# Fitting a minibinder to a bacterial THIF-type protein

A tryptophan sits on a helix of our target, a bacterial THIF-type NAD/FAD binding fold domain-containing protein, with a tyrosine one turn away and arginines nearby. How should a 63-residue minibinder meet this mix of rings and charges?

The target: MRLTEAQQERYARHLLLDELGGEGQERLLSSCVHVRGTGRAARWAARYLAASGIGALVLDDPAAAVECRQLSPEARILSPADLDRRPDLDLDVGASALAASRESPAELGAMAALRALRQLGRP

The starting binder: MKKIDLKKLSLNGKMNLVPLFIGEFGSKEAEEIQDKAETKEEIEEAVKKVLKILKKKHPEYFE

Computed backbone of the complex, before any changes:
Amino acid sequence: MRLTEAQQERYARHLLLDELGGEGQERLLSSCVHVRGTGRAARWAARYLAASGIGALVLDDPAAAVECRQLSPEARILSPADLDRRPDLDLDVGASALAASRESPAELGAMAALRALRQLGRP
Amino acid sequence: MKKIDLKKLSLNGKMNLVPLFIGEFGSKEAEEIQDKAETKEEIEEAVKKVLKILKKKHPEYFE
């Protein structure tokens, strides 16, 4: 799948790592990520992933789903109950991950999103 | 190396920068600003404030 002109303007390539490129962004648009958890870390991870152009997000938190639909109108935003395929990545940013981390919720969420983008954007 | 021009970025473009800078540099002030945002408008304001802080701390990356 190739990016539309509107998508190219929305997802400026110079904002991603050099190795990602346009083909990497196309892979993100074809990807499905389940952001596991409810709480601030999961909510920020979801926000950053929606802004980055992940094609489908499965979100445990209904409030995060509302936000992500506003941030990325083109993304498929799903609940776990509506999921009809295996996600390409399960990203655990719930209470157990937060309790095990020294980072703040927002930092944990941002770092989790970054790791997901690097993993999914690579060939 | 190209420098980032924040004035040319959409909200989504700005949001793509924040995890990169937090992952590289961290910022407790930036983390606290983000934690309070709930609406799209509040998210946008939080991201703008965070990037101003990061630009001030690390001006070498920005126009």
């Amino acid at each position: 799948m190739r990016l539309t002109e509107a998508q190219q303007e929305r997802y400026a390539r110079h904002l991603l790592l050099d190795e990602l490129g346009g083909e990497g962004q196309e892979r993100l648009l074809s990807s499905c990520v389940h952001v596991r958890g409810t709480g601030r870390a999961a909510r920020w991870a979801a926000r950053y992933l929606a802004a980055s152009g992940i094609g489908a997000l499965v979100l445990d938190d209904p409030a995060a789903a509302v936000e992500c639909r506003q941030l990325s109108p083109e993304a498929r935003i799903l609940s776990p109950a509506d999921l009809d395929r295996r996600p390409d990545l399960d990203l655990d940013v719930g209470a157990s991950a937060l309790a095990a981390s020294r980072e703040s919720p927002a930092e944990l969420g941002a770092m989790a999103a970054l790791r997901a983008l690097r993993q999914l954007g690579r060939p | 190396m190209k420098k980032i021009d924040l004035k040319k970025l959409s909200l989504n473009g700005k949001m793509n920068l924040v995890p990169l800078f937090i992952g590289e540099f961290g910022s407790k002030e930036a983390e606290e600003i983000q934690d309070k945002a709930e609406t799209k408008e509040e998210i946008e304001e939080a991201v703008k404030k965070v990037l101003k802080i990061l630009k001030k701390k690390h001006p070498e990356y920005f126009e």

Nothing here was tested at the bench; structures and binding outcomes alike are model predictions. Each candidate is compared with the incumbent, the best design so far.

## M15→F + V18→T

Does binding survive M15→F + V18→T intact? No, it is predicted to weaken. In the starting binder, M15 nestles among target R47, Y48, A51 and L71, while V18 leans on Y48. The candidate has no reliable pose, so neither the stiffer ring nor the polar threonine can be singled out.

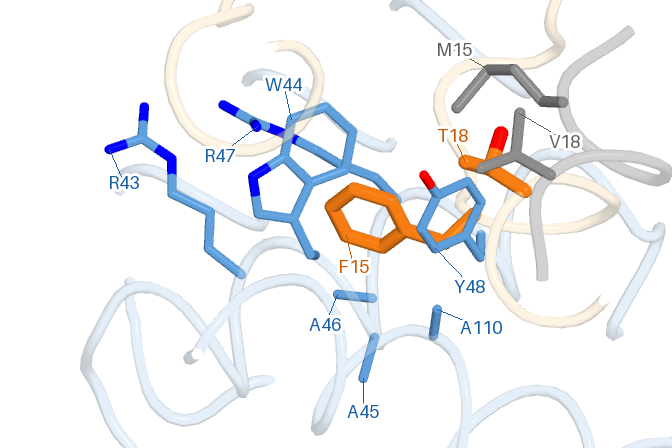
M15→F + V18→T laid onto the earlier pose near target W44, R47 and Y48, with old side chains gray, new ones orange and target residues blue. In every panel, a dashed line is a polar contact in that particular model; a bond that most other predictions lack is treated as absent in the text.

## D35→E + I43→S

Would you keep the D35→E + I43→S variant or drop it? Either way; predicted binding hardly shifts. The longer glutamate turns a simple contact with target R40 into a salt bridge and reaches P105 and A106. Serine hydrogen-bonds to target R47, where isoleucine only packed. Binder A37 loses its backbone bond to R47, and the incumbent stays.

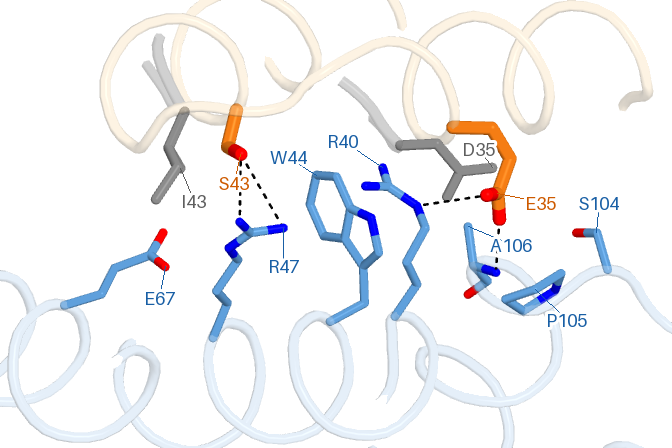
D35→E + I43→S beside target R40, W44, R47 and A106.

## L17→Y + I43→Y

Gain, loss or no change from L17→Y + I43→Y? A predicted loss. Binder L17 has no stable contact to give up, while I43 rests against target R47. A tyrosine may be too bulky there, but with two swaps and no trustworthy pose, that remains a guess.

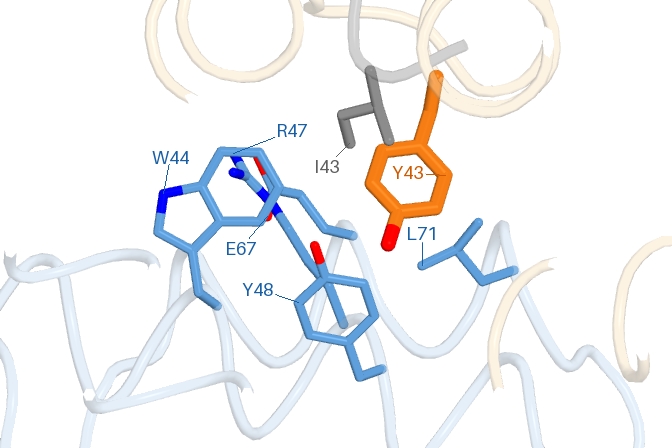
I43→Y near target W44, R47 and Y48.

## M15→W + A37→N

Is M15→W + A37→N likely to strengthen binding? No, the model expects it to weaken, and cannot place the candidate with confidence. The swaps alter the methionine beside target Y48 and the loop residue whose backbone bonds to target R47. Both aromatics tried at binder position 15 have fared poorly, hinting that flexibility matters, though neither came alone.

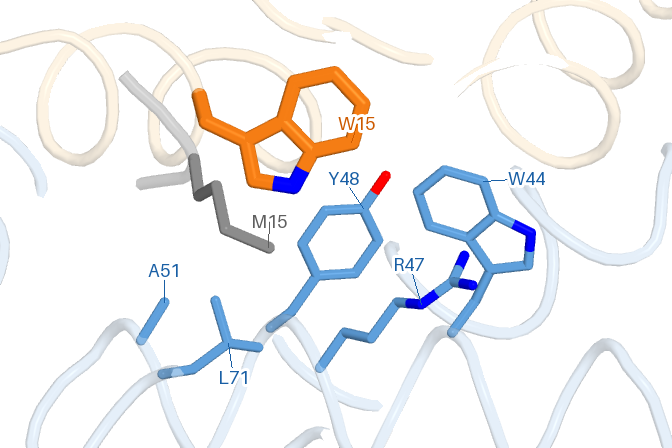
M15→W among target R47, Y48, A51 and L71.

## N12→P + K40→L

Suppose someone swapped in N12→P + K40→L. Would that be an upgrade? Yes, a large predicted upgrade. Binder N12 touched only target A51; proline adds R10 and L71. Binder K40 grazed target Q70; leucine packs against both Q70 and L71. The pose shifts, bringing binder L11 onto L71 too.

Covering that greasy leucine with nonpolar side chains plausibly explains the gain, though the two swaps share the credit. This candidate becomes the incumbent.

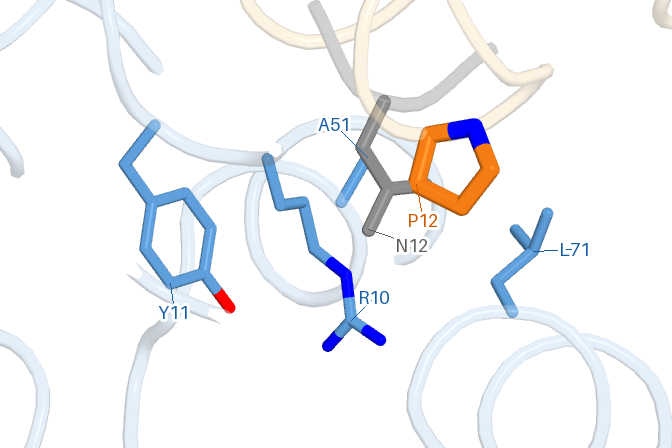
N12→P near target R10, A51 and L71.

## L17→I + L20→I

Does binding survive L17→I + L20→I intact? Yes, essentially unchanged in the prediction. Binder position 17 lets go of target R13, while isoleucine at 20 keeps leucine's contacts with target H14 and L17. This edge seems to tolerate different branching. The incumbent stays.

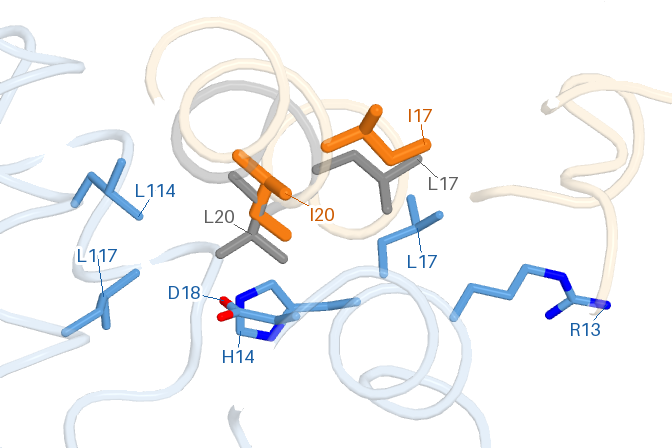
L17→I + L20→I beside target R13, H14 and L17.

## N16→H + V18→R

Would you keep the N16→H + V18→R variant or drop it? Drop it; predicted binding suffers badly. Binder N16 was hydrogen-bonding to the target backbone at R10 and A51, and V18 was packing against target Y48. No dependable pose emerges. Both replacements are larger, and one brings positive charge to an arginine-rich site, so crowding or repulsion could be responsible.

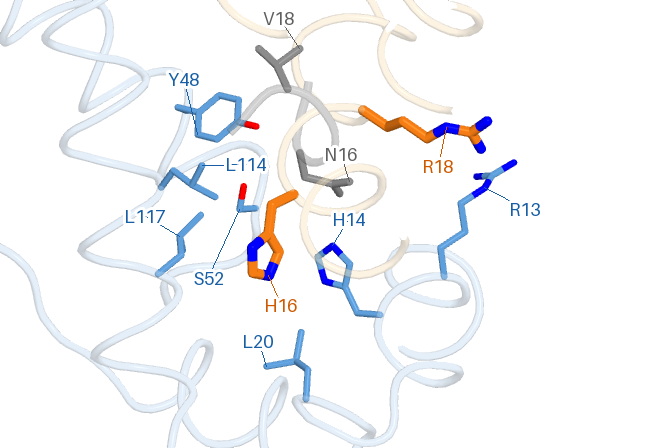
N16→H + V18→R near target H14, Y48 and S52.

## P19→M + Q34→M

Gain, loss or no change from P19→M + Q34→M? A predicted gain. Methionine at 19 retains proline's contacts with target Y48, A110, A113 and L114 and extends to L117. At 34, a glutamine that skimmed target W44 becomes a methionine that packs against it. The pose adjusts, and binder N16 now hydrogen-bonds to target S52.

Flexible nonpolar chains seem to suit these hydrophobic surfaces, and removing a proline may also relax the binder's first helix. Both swaps carry forward in the new incumbent.

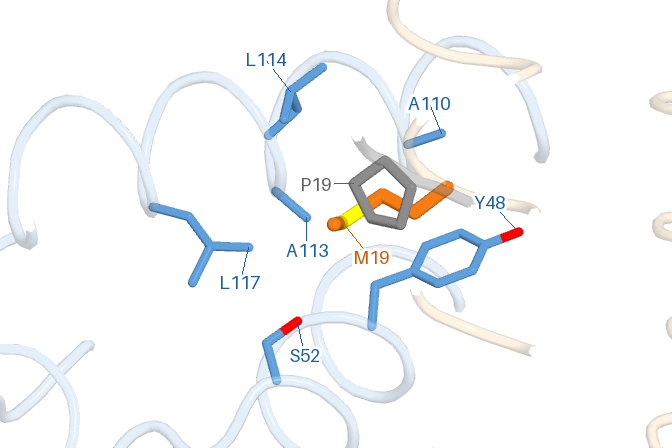
P19→M among target Y48, A110, A113, L114 and L117.

## L17→I + V18→F

Is L17→I + V18→F likely to strengthen binding? No, it is predicted to weaken it. Isoleucine finds target A12, and phenylalanine packs on target Y48, which valine now only brushes. However, binder E24 loses its salt bridge to target R118, and binder I22 leaves target A110. Since L17→I was tolerated earlier, the ring is the likelier cause.

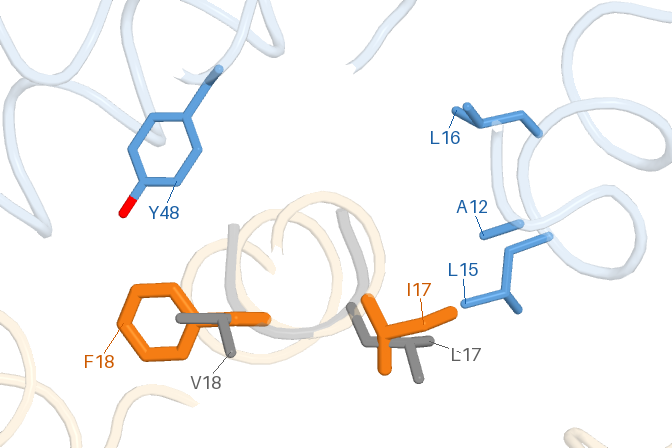
L17→I + V18→F near target A12 and Y48.

## N16→A + D35→E

Suppose someone swapped in N16→A + D35→E. Would that be an upgrade? No, more of a wash in the model. Alanine gives up the hydrogen bond to target S52 and the contact with H14. Glutamate keeps aspartate's contacts and adds a salt bridge to target R40. The changes may cancel, or both may matter little.

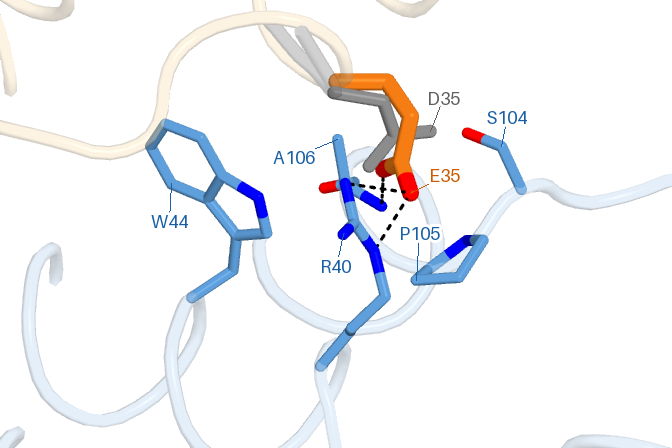
D35→E near target R40, P105 and A106.

## L17→I + D35→E

Does binding survive L17→I + D35→E intact? Yes, it is predicted to hold level. Isoleucine makes only a glancing contact with target L15, and glutamate again bridges to target R40. With binder N16 left in place, this suggests the bridge adds little, perhaps because water competes for exposed charges. The incumbent stays.

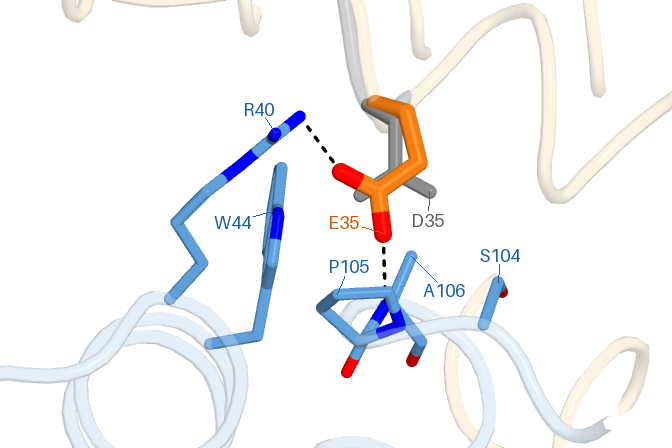
D35→E beside target R40, W44 and A106.

## G26→M + I43→V

Would you keep the G26→M + I43→V variant or drop it? Either way; computed binding is about the same. Methionine reaches from a binder loop onto target E107 and M111, where glycine hardly touched E107. The shorter valine holds target W44 but loses R47. Packing is traded from one spot to another, and neither swap is kept.

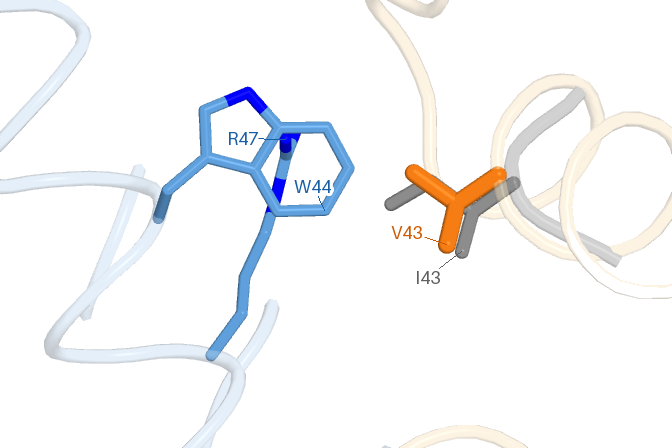
I43→V next to target W44 and R47.

## V18→I + E24→Q

Gain, loss or no change from V18→I + E24→Q? A large predicted loss. Isoleucine, like valine, only brushes target Y48. Neutral glutamine cannot keep the salt bridge to target R118, and binder E38 also loses its links to target R40 and R47. The missing charge is a natural suspect, but every candidate that alters binder V18 has fared worse, so the cause stays open.

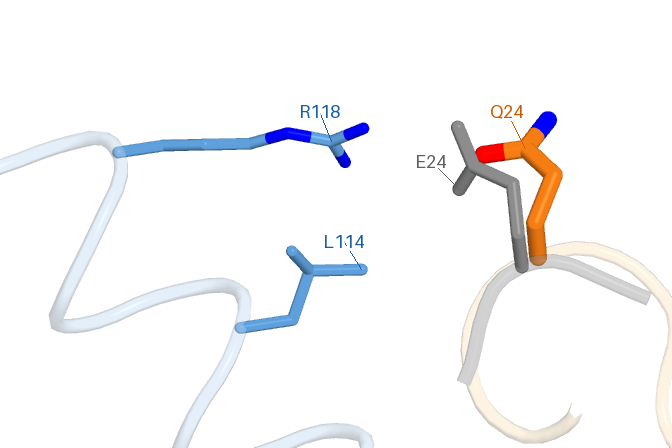
E24→Q near target L114 and R118.

## L11→I + L20→F

Is L11→I + L20→F likely to strengthen binding? No, the prediction is about neutral. Isoleucine loses target L71. Phenylalanine keeps target L114, trades target L16 for L15 and adds a backbone hydrogen bond to Y48. Meanwhile binder M15 slips off target Y48 and A51, so the ring seems to fit without a net benefit.

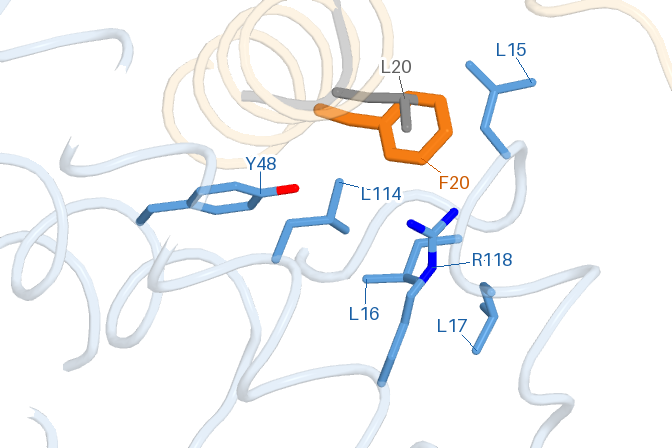
L20→F among target L15, Y48 and L114.

## E31→K + D35→I

Suppose someone swapped in E31→K + D35→I. Would that be an upgrade? No, a steep predicted downgrade. Lysine replaces a like-charge pairing with a salt bridge to target E107, but gives up a hydrogen bond to S104. Isoleucine loses aspartate's hydrogen bond to the target's A106 backbone and its contact with P105.

The pose shifts, pulling binder M19 off target L117 and binder I22 off E107 and A110. The two acids may have been holding the second helix in position.

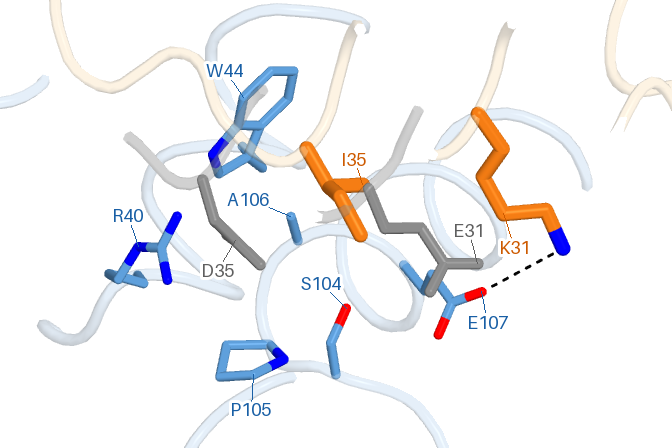
E31→K + D35→I near target R40, S104, A106 and E107.

## L9→M + L17→H

Does binding survive L9→M + L17→H intact? Yes, with no real predicted change. Methionine loses leucine's contact with target R13. Histidine, at a previously idle position, hydrogen-bonds to the R13 backbone and packs on target L15. This looks like an even exchange, and the incumbent stays.

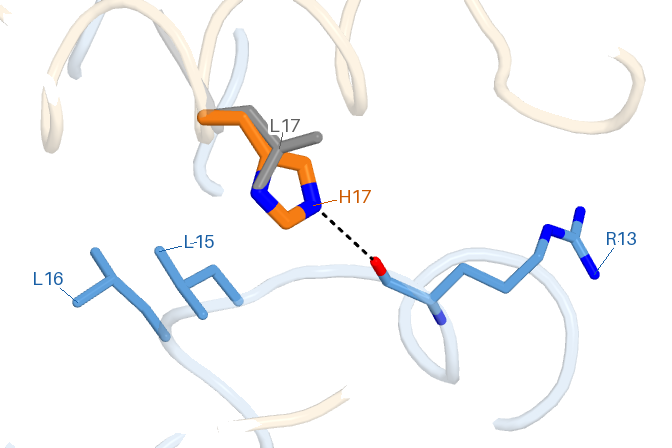
L17→H near target R13, L15 and L16.

## What the target wants

The best design carries N12→P + P19→M + Q34→M + K40→L. It is predicted to bind far better than the starting binder, with a confidently modelled interface.

Its sequence: MKKIDLKKLSLPGKMNLVMLFIGEFGSKEAEEIMDKAETLEEIEEAVKKVLKILKKKHPEYFE

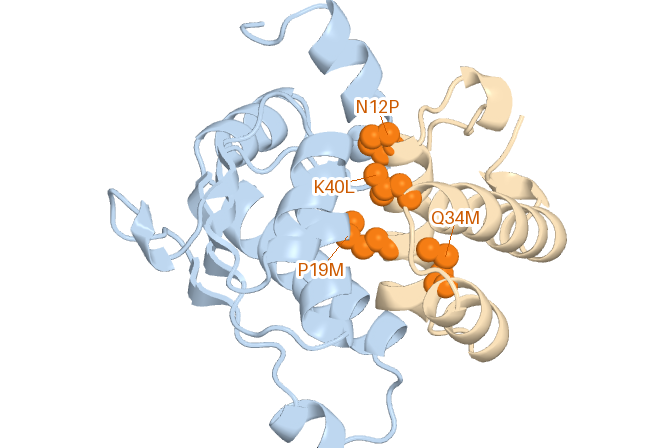
The final complex, with the target pale blue, the binder pale orange and the changed side chains as orange spheres.

The predictions favor a broad nonpolar face. On the binder, that means methionine at 15 against target Y48 and A51, at 19 between Y48 and L117, and at 34 on W44. Proline at 12 meets target A51, and leucine at 40 covers Q70 and L71. The improvements came in pairs, so individual contributions are unresolved.

Around that face, the predictions favor acids: binder E24 toward target R118, E31 by S104, E38 by R40, and aspartate or glutamate at 35 to bond with the A106 backbone. Binder positions 17 and 20 allow some variety, while 16 and 43 accept smaller residues.

They argue against aromatics at binder positions 15 and 43, replacing V18, and removing the acids at 24, 31 or 35, though each warning rests on paired swaps. An extra salt bridge is not enough by itself: the model favors designs that keep the nonpolar face seated.